Nanobody design against a SPOR domain-containing protein

The nanobody covers a face of this Sphingomonadales protein made of several strands, their adjoining loops and the edges of nearby helices. Exposed aromatic side chains lie there among backbone hydrogen-bonding groups and charged residues.

Target sequence: MDITKIEVPRERNEPVSPPPTLAHPARHWVQVATGKDISALAFDWRRIARKADKLLDGKGPFTTPWVEANRLLAGPYDTASAARLVVNQLKENGIDSFTFTSDAGQEIAPLD

Starting nanobody: EVQLVESGGGLVQAGGSLRLSCVASGIDISDRLTAWYRQPPGNERDWVATIDPINDLSADSVKGRFTVSRDNAKNTLYLQMNSLEPEDTATYYCWDEEENIWGQGTLVTVSS

Backbone model:
């Protein structure tokens, strides 16, 4: 067996418990940037959070891969409506963003 | 009802340029993640470029040649394609993430 980088074969040990745990429901986020370079996204977060006038305090940063890039996320929020409200509030501060809903169990990593 | 309609495809010689349009109805593209994908003949659909508030995001295969832009007043996403190569031959699709909706596609053929 070769040395594999994805040896987290949790799923191979046994069928995962039938339902995802409540700790892994679908979650709602605000995507404030998208970028290929994780370190550049950390810089983007600081600039955005400063401009956001505390709207994002305690809400990030988080990342998850998407296509050839990564999403930079604030959240999680309890509902899609809660995330959309934050998008609207950010727009009032001159910050464009989008809502994003992750799949149940999707890995979303803190950026630090 | 949400619809995305692509246009602007056609036959072009290598080295040429085209601009594709994606007109949206039923949604406002100004605060959503929307993107261009393409499907080369006999291949899977691949990400090409997406609009992002901060970063210019395009696939490595088209970087420097393709530019995405948006006209919010016309609810239209654009793809400016320059320095076209035969390998760019594909059906190009517009995609909206929140609704998970695709347009019908517009065919681009790049001849030698």
């Amino acid at each position: 067996m070769d040395i594999t980088k994805i040896e987290v074969p949790r799923e191979r040990n046994e069928p995962v418990s039938p339902p995802p745990t409540l700790a892994h429901p679908a979650r709602h986020w605000v995507q404030v940037a998208t970028g290929k370079d994780i370190s550049a996204l950390a810089f983007d977060w600081r600039r955005i959070a400063r401009k956001a006038d505390k709207l994002l305090d305690g809400k990030g940063p988080f990342t998850t891969p998407w296509v050839e890039a990564n999403r930079l996320l604030a959240g999680p929020y309890d509902t899609a409506s809660a995330a959309r409200l934050v998008v609207n509030q950010l727009k009032e501060n001159g910050i464009d963003s989008f809502t994003f809903t992750s799949d149940a169990g999707q890995e979303i990593a803190p950026l630090d | 009802e949400v619809q995305l309609v692509e246009s602007g495809g056609g036959l072009v010689q290598a080295g040429g340029s085209l601009r594709l349009s994606c007109v949206a109805s039923g949604i406002d593209i100004s605060d959503r993640l929307t993107a261009w994908y393409r499907q080369p003949p006999g291949n899977e659909r691949d990400w090409v470029a997406t609009i992002d508030p901060i970063n210019d995001l395009s696939a490595d295969s088209v970087k420097g040649r393709f530019t995405v832009s948006r006209d919010n007043a016309k609810n239209t996403l654009y793809l400016q394609m320059n320095s076209l190569e035969p390998e760019d031959t594909a059906t190009y699709y517009c995609w909206d993430e929140e609704e998970n909706i695709w347009g019908q596609g517009t065919l681009v053929t790049v001849s030698s």

All structures and binding changes here are computed predictions, not measurements. Numbering runs sequentially along each chain, without an antibody scheme. Each round is built on and compared with the current lead, initially the starting nanobody, and swaps always refer to the binder.

Round 1 combines D52P, A59G and E98Q. In CDR2, Asp52 rests against the target's Ala33 and Thr34 and hydrogen-bonds to Thr34, while Ala59 grazes its Lys36 and Glu68. In CDR3, Glu98 forms a salt bridge with its Arg84. The takeaway is that predicted binding deteriorates sharply. The model cannot place the variant reliably, though losing both acidic anchors is a plausible cause.

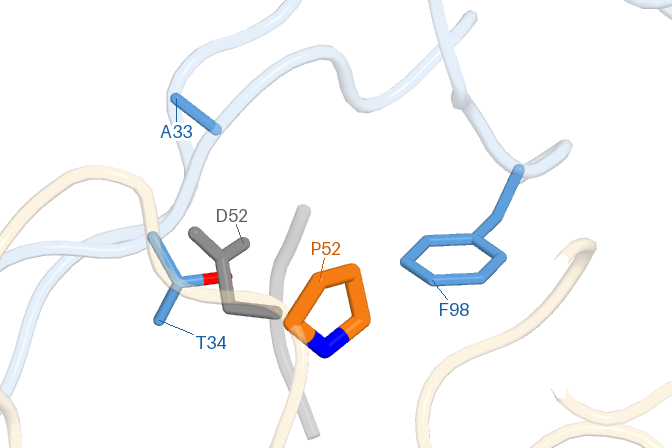
D52P beside the target's Ala33, Thr34 and Phe98, with the old side chain gray, the new one orange and target residues blue. Dashes in these pictures mark polar contacts in a single prediction; the text goes by what most predictions agree on, which may be fewer bonds.

Round 2 tries P53W and E98W. Pro53 in CDR2 lies against the target's Asp96 and Phe98, and Glu98 pairs with its Arg84. This binder is predicted to stick less well than the current lead. Trp53 keeps the same partners, but Trp98 only brushes the target's Thr99, so the missing salt bridge may be the cost.

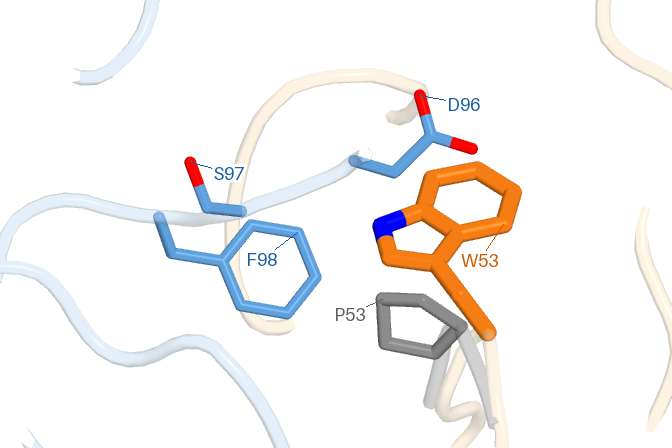
P53W with the target's Asp96, Ser97 and Phe98.

Round 3 brings S30E, D52P and S58T. Ser30 in CDR1 skims the target's Lys91, Asp52 bonds to its Thr34, and the backbone of Ser58 in CDR2 bonds to its Lys36. With these swaps, predicted engagement is badly impaired. The binder's Glu30 and Asp31 both gain salt bridges to Lys91, and Thr58 keeps the backbone bond. Proline cannot reproduce the Thr34 hydrogen bonds, a loss that probably outweighs those gains.

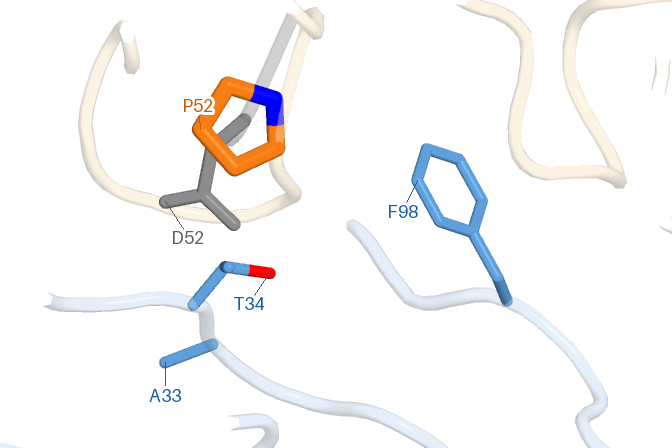
D52P near the target's Ala33, Thr34 and Phe98.

Round 4 pairs L33D with L57N. Leu33 in CDR1 sits against the target's Trp66 and Phe98, and Leu57 in CDR2 against its Thr34. The change seems to hurt predicted binding severely. No dependable complex emerges, but burying a carboxylate against aromatic rings is likely to be costly.

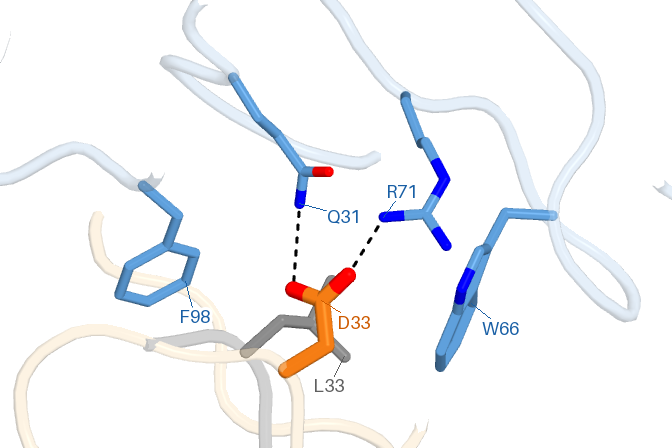
L33D among the target's Gln31, Trp66, Arg71 and Phe98.

Round 5 makes P53N, A59Y and E98Y. Pro53 touches the target's Asp96 and Phe98, Ala59 lies at the fringe of its Lys36 and Glu68, and Glu98 bridges to its Arg84. Here, predicted binding falls steeply. The placement is too uncertain to read, although the acid facing Arg84 is again gone.

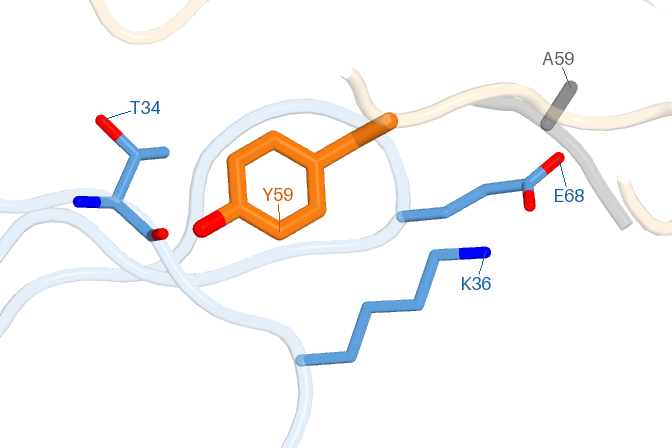
A59Y in superposed models, with the target's Thr34, Lys36 and Glu68.

Round 6 tests D52Y and E97N. Asp52 bonds to the target's Thr34, and Glu97 in CDR3 forms a salt bridge with its Arg71. The variant is expected to hold the target far less well than the current lead. Tyr52 bonds instead to the backbone of the target's Val32 and Ala33 and touches its Phe98, while Asn97 keeps a neutral hydrogen bond to Arg71. These seem poor substitutes for the original contacts.

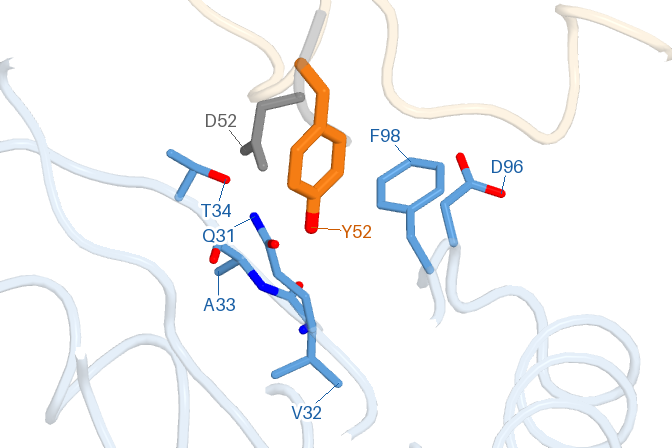
D52Y with the target's Val32, Ala33, Thr34 and Phe98.

Round 7 changes CDR1 with R32S and L33R. Arg32 just reaches the target's Phe98, and Leu33 leans on both Trp66 and Phe98. If the binder takes these on, the model expects weaker engagement. Ser32 remains peripheral. Arg33 keeps the aromatic contacts and bonds to the target's Thr34, but its charge lands near the target's Arg71, where repulsion may cancel the benefit.

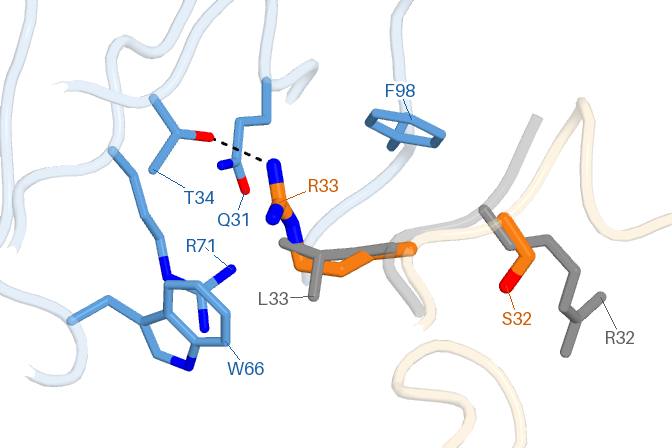
L33R and R32S with the target's Thr34, Trp66, Arg71 and Phe98.

Round 8 introduces T50L, L57H and E97Y. Thr50 in CDR2 touches the target's Trp66, Leu57 its Thr34, and Glu97 pairs with its Arg71. The combination seems to help predicted binding, and all three swaps carry forward into a new lead. Leu50 spans Thr34 and Trp66, and His57 meets the target's Lys36 and Ala69 and bonds to its Val67 backbone. Tyr97 lies against Trp66 and Phe98 while hydrogen-bonding to Arg71 and the target's Thr99 backbone. The binder's Asp31 also gains a salt bridge to Lys91, though close to the target's like-charged Asp96. Fuller coverage of the aromatic patch is a likely benefit, but no swap is isolated.

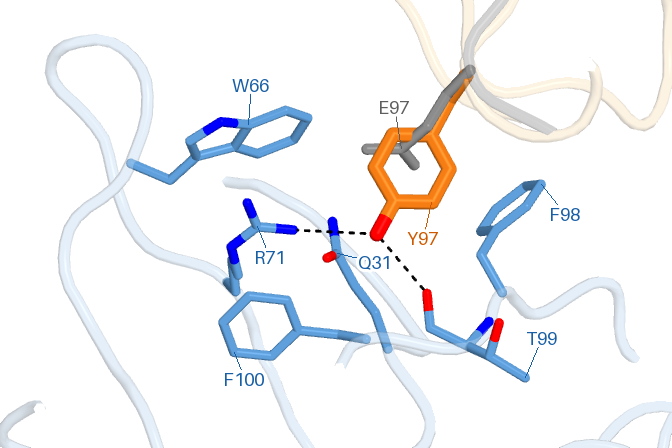
E97Y in superposed models, with the target's Trp66, Arg71, Phe98 and Thr99.

Round 9 applies D52M and E98Q. Asp52 bonds to the side chain and backbone of the target's Thr34, and Glu98 pairs with its Arg84. The upshot is a large drop in predicted binding. The model finds no convincing fit, perhaps because methionine cannot replace those hydrogen bonds and glutamine lacks the charge.

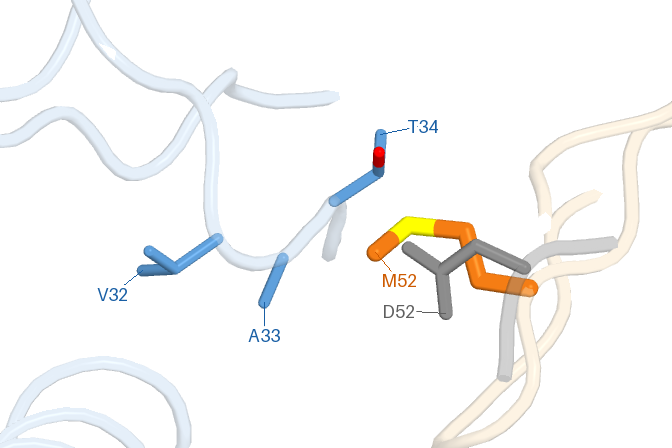
D52M in superposed models, with the target's Val32, Ala33 and Thr34.

Round 10 groups L33D, D52T and A59F. Leu33 covers the target's Trp66 and Phe98, Asp52 holds its Thr34, and Ala59 grazes its Glu68. This binder is predicted to stick much more poorly than the current lead. Its position is unresolved, but disturbing a nonpolar contact and a polar anchor together could explain the loss.

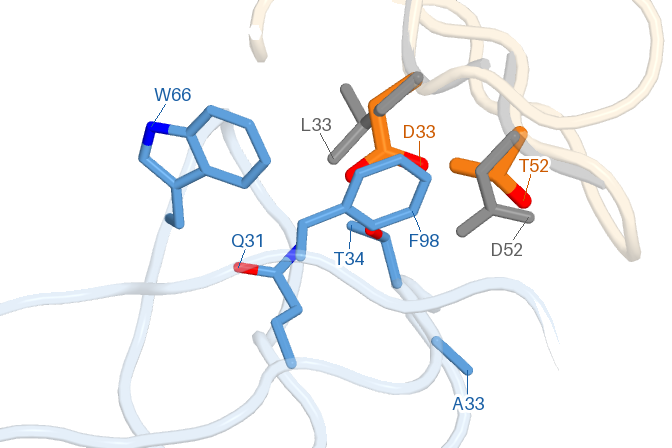
L33D and D52T in superposed models, with the target's Thr34, Trp66 and Phe98.

Round 11 uses L33N, I54Q and W95L. Leu33 and CDR3's Trp95 both contact the target's Trp66, while Ile54 in CDR2 meets Ile48 on a target helix. With these swaps, modelled engagement is greatly impaired. There is no trustworthy structure to inspect, though each swap makes a hydrophobic contact residue smaller or more polar.

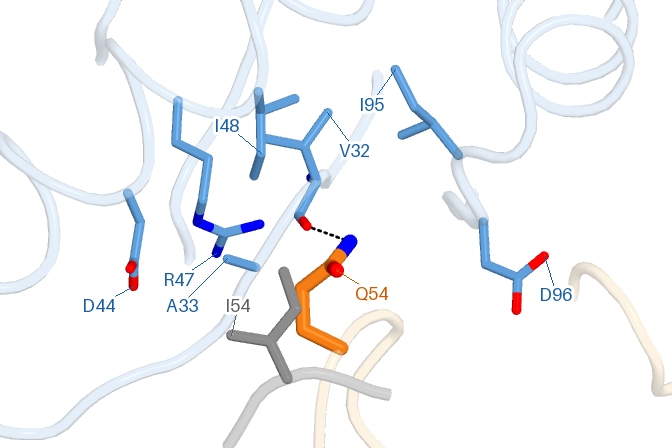
I54Q near the target's Asp44, Arg47 and Ile48.

Round 12 joins D52L and H57T. Asp52 bonds to the target's Thr34, while His57 touches its Lys36 and Ala69 and bonds to its Val67 backbone. The pair appears very damaging to predicted binding. Docking is uncertain, but leucine has roughly aspartate's shape without its oxygens, consistent with a need for hydrogen bonding at binder position 52.

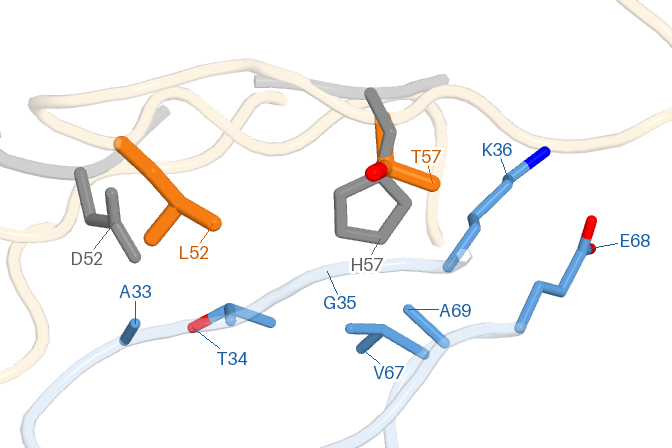
H57T and D52L in superposed models, with the target's Thr34, Lys36, Val67 and Ala69.

Round 13 tries H57E and E98D. His57 sits by the target's Lys36, Val67 and Ala69, and Glu98 reaches its Arg84. The result is much weaker predicted binding. No reliable arrangement shows why. Aspartate keeps the charge but may be too short, or Glu57 may be responsible.

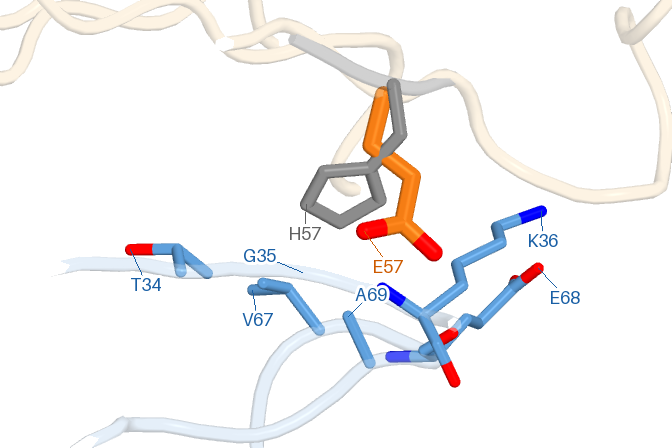
H57E in superposed models, with the target's Lys36, Val67 and Ala69.

Round 14 makes D31N and H57L. Asp31 in CDR1 pairs with the target's Lys91 but also presses against its Asp96, and His57 contacts its Lys36, Val67 and Ala69. This binder is predicted to stick better than the current lead and replaces it, keeping both swaps. Asn31 still touches Asp96 but gives up the salt bridge, and the restored Leu57 rests on Lys36 without the Val67 bond. Relief of acid-to-acid repulsion may help, though leucine could also contribute.

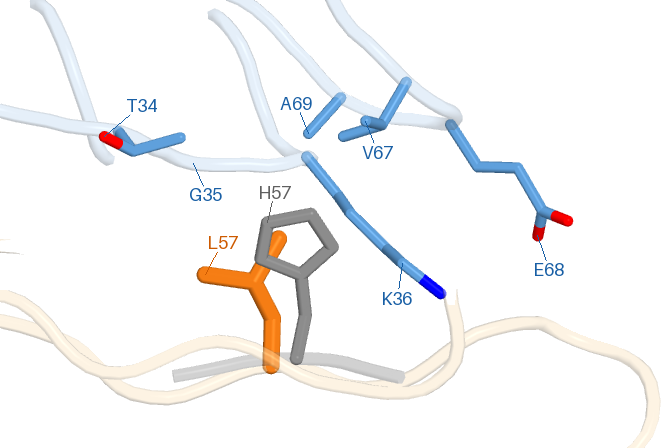
H57L with the target's Lys36, Val67 and Ala69.

Round 15 alters CDR2 with L50H, L57E and S58Q. Leu50 spans the target's Thr34 and Trp66, Leu57 touches its Lys36, and Ser58 bonds to that lysine through the backbone. With these changes, engagement is expected to suffer. His50 bonds to Thr34 and still meets Trp66, Glu57 bonds to the Lys36 backbone, and Gln58 keeps serine's bond. However, the binder's Tyr97 loses Trp66 and its Glu98 loses contact with the target's Phe98, suggesting that the added polar bonds come at the expense of aromatic packing.

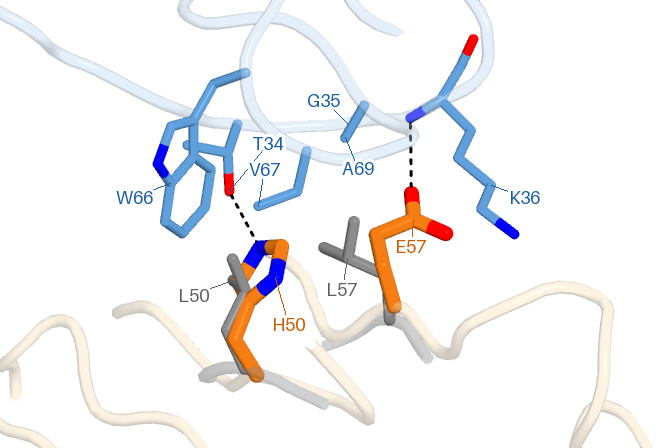
L57E and L50H with the target's Thr34, Gly35, Lys36 and Trp66.

Round 16 pairs L50Q with W95Y. Both Leu50 and Trp95 lie against the target's Trp66, and Leu50 also meets its Thr34. The change seems to hurt predicted binding greatly. The binder docks differently, with Gln50 scarcely reaching Trp66 and Tyr95 making no consistent contact. Hydrophobic bulk around Trp66 probably helps set the orientation.

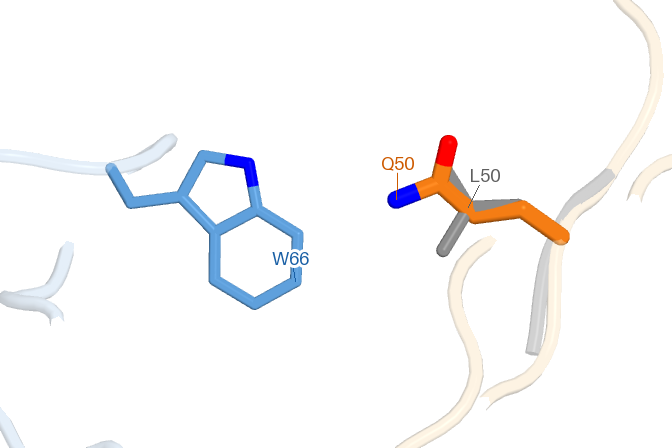
L50Q in superposed models, with the target's Trp66.

Round 17 tests L33I and Y97H. Leu33 and Tyr97 share the target's Trp66 and Phe98, and Tyr97 also bonds to its Arg71 and Thr99. In short, predicted binding deteriorates markedly. Ile33 keeps both partners, while His97 retains Trp66 and Arg71 but loses Phe98 and Thr99. The binder's Glu98 also parts from Phe98. Histidine's shorter reach may be the cause, although isoleucine's different branching could matter too.

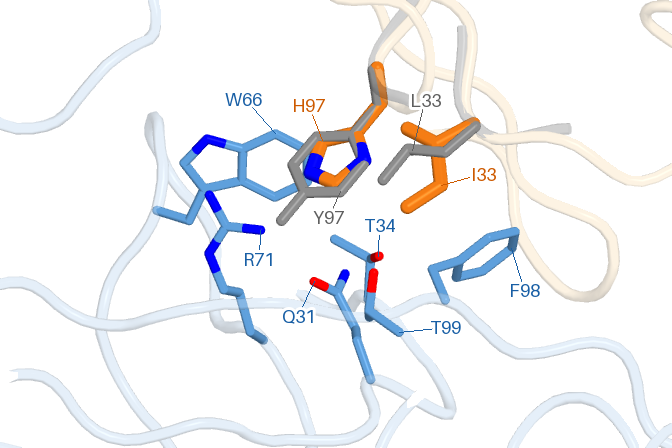
Y97H and L33I in superposed models, with the target's Trp66, Arg71, Phe98 and Thr99.

Round 18 rewrites CDR1 with N31R, R32Q and L33S. Asn31 touches the target's Asp96, Arg32 skims its Phe98, and Leu33 covers its Trp66 and Phe98. The variant is predicted to stick far less well than the current lead. Arg31 ends up near the target's like-charged Arg84, Gln32 has no stable partner, and Ser33 keeps only Trp66. The binder shifts, costing Asp52 its bond to the Thr34 backbone and Ile54 its contact with the target's Ile48. Repulsion and lost bulk may both contribute.

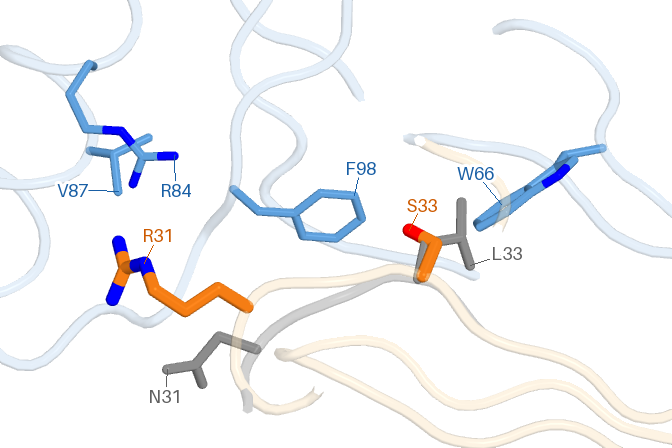
L33S and N31R in superposed models, with the target's Trp66, Arg84 and Phe98.

The best design is the one from round 14. It differs from the start by D31N, T50L and E97Y, and is predicted to bind far better, with a confidently modelled interface.

Final nanobody: EVQLVESGGGLVQAGGSLRLSCVASGIDISNRLTAWYRQPPGNERDWVALIDPINDLSADSVKGRFTVSRDNAKNTLYLQMNSLEPEDTATYYCWDYEENIWGQGTLVTVSS

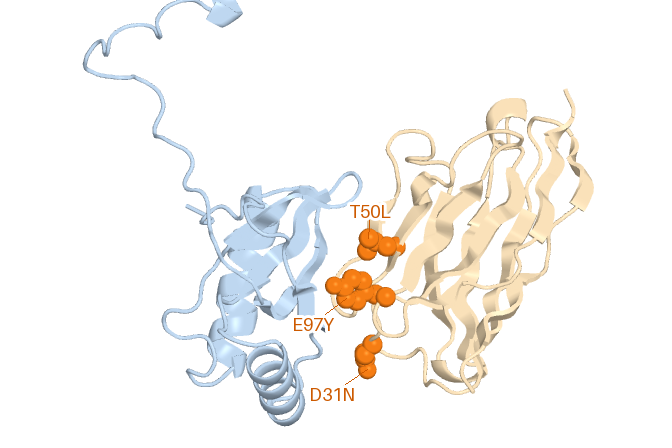
The final complex, with the target pale blue, the binder pale orange and side chains that differ from the start as orange spheres.

The predictions favor a binder that covers the target's Trp66 and Phe98 with hydrophobic and aromatic side chains: Leu33, Leu50, Trp95 and Tyr97, whose reach also allows hydrogen bonds to the target's Arg71 and Thr99. Around that core, they favor Asp52 bonding to the target's Thr34 and Glu98 pairing with its Arg84. Every variant replacing Leu33, Asp52 or Glu98 fares worse, though always alongside other swaps.

At the rim, the favored design has neutral Asn31 beside the target's Asp96, Ile54 against its Ile48 and Leu57 against its Lys36. Framework residues Trp47 and Asp60, never varied, meet the target's Val67–Glu68 loop, and Asp60 also pairs with Lys36. The predictions argue against charged or small polar groups on the aromatic patch, like charges near the target's Arg71, Arg84 or Asp96, and trading core contacts for extra polar bonds at the edge.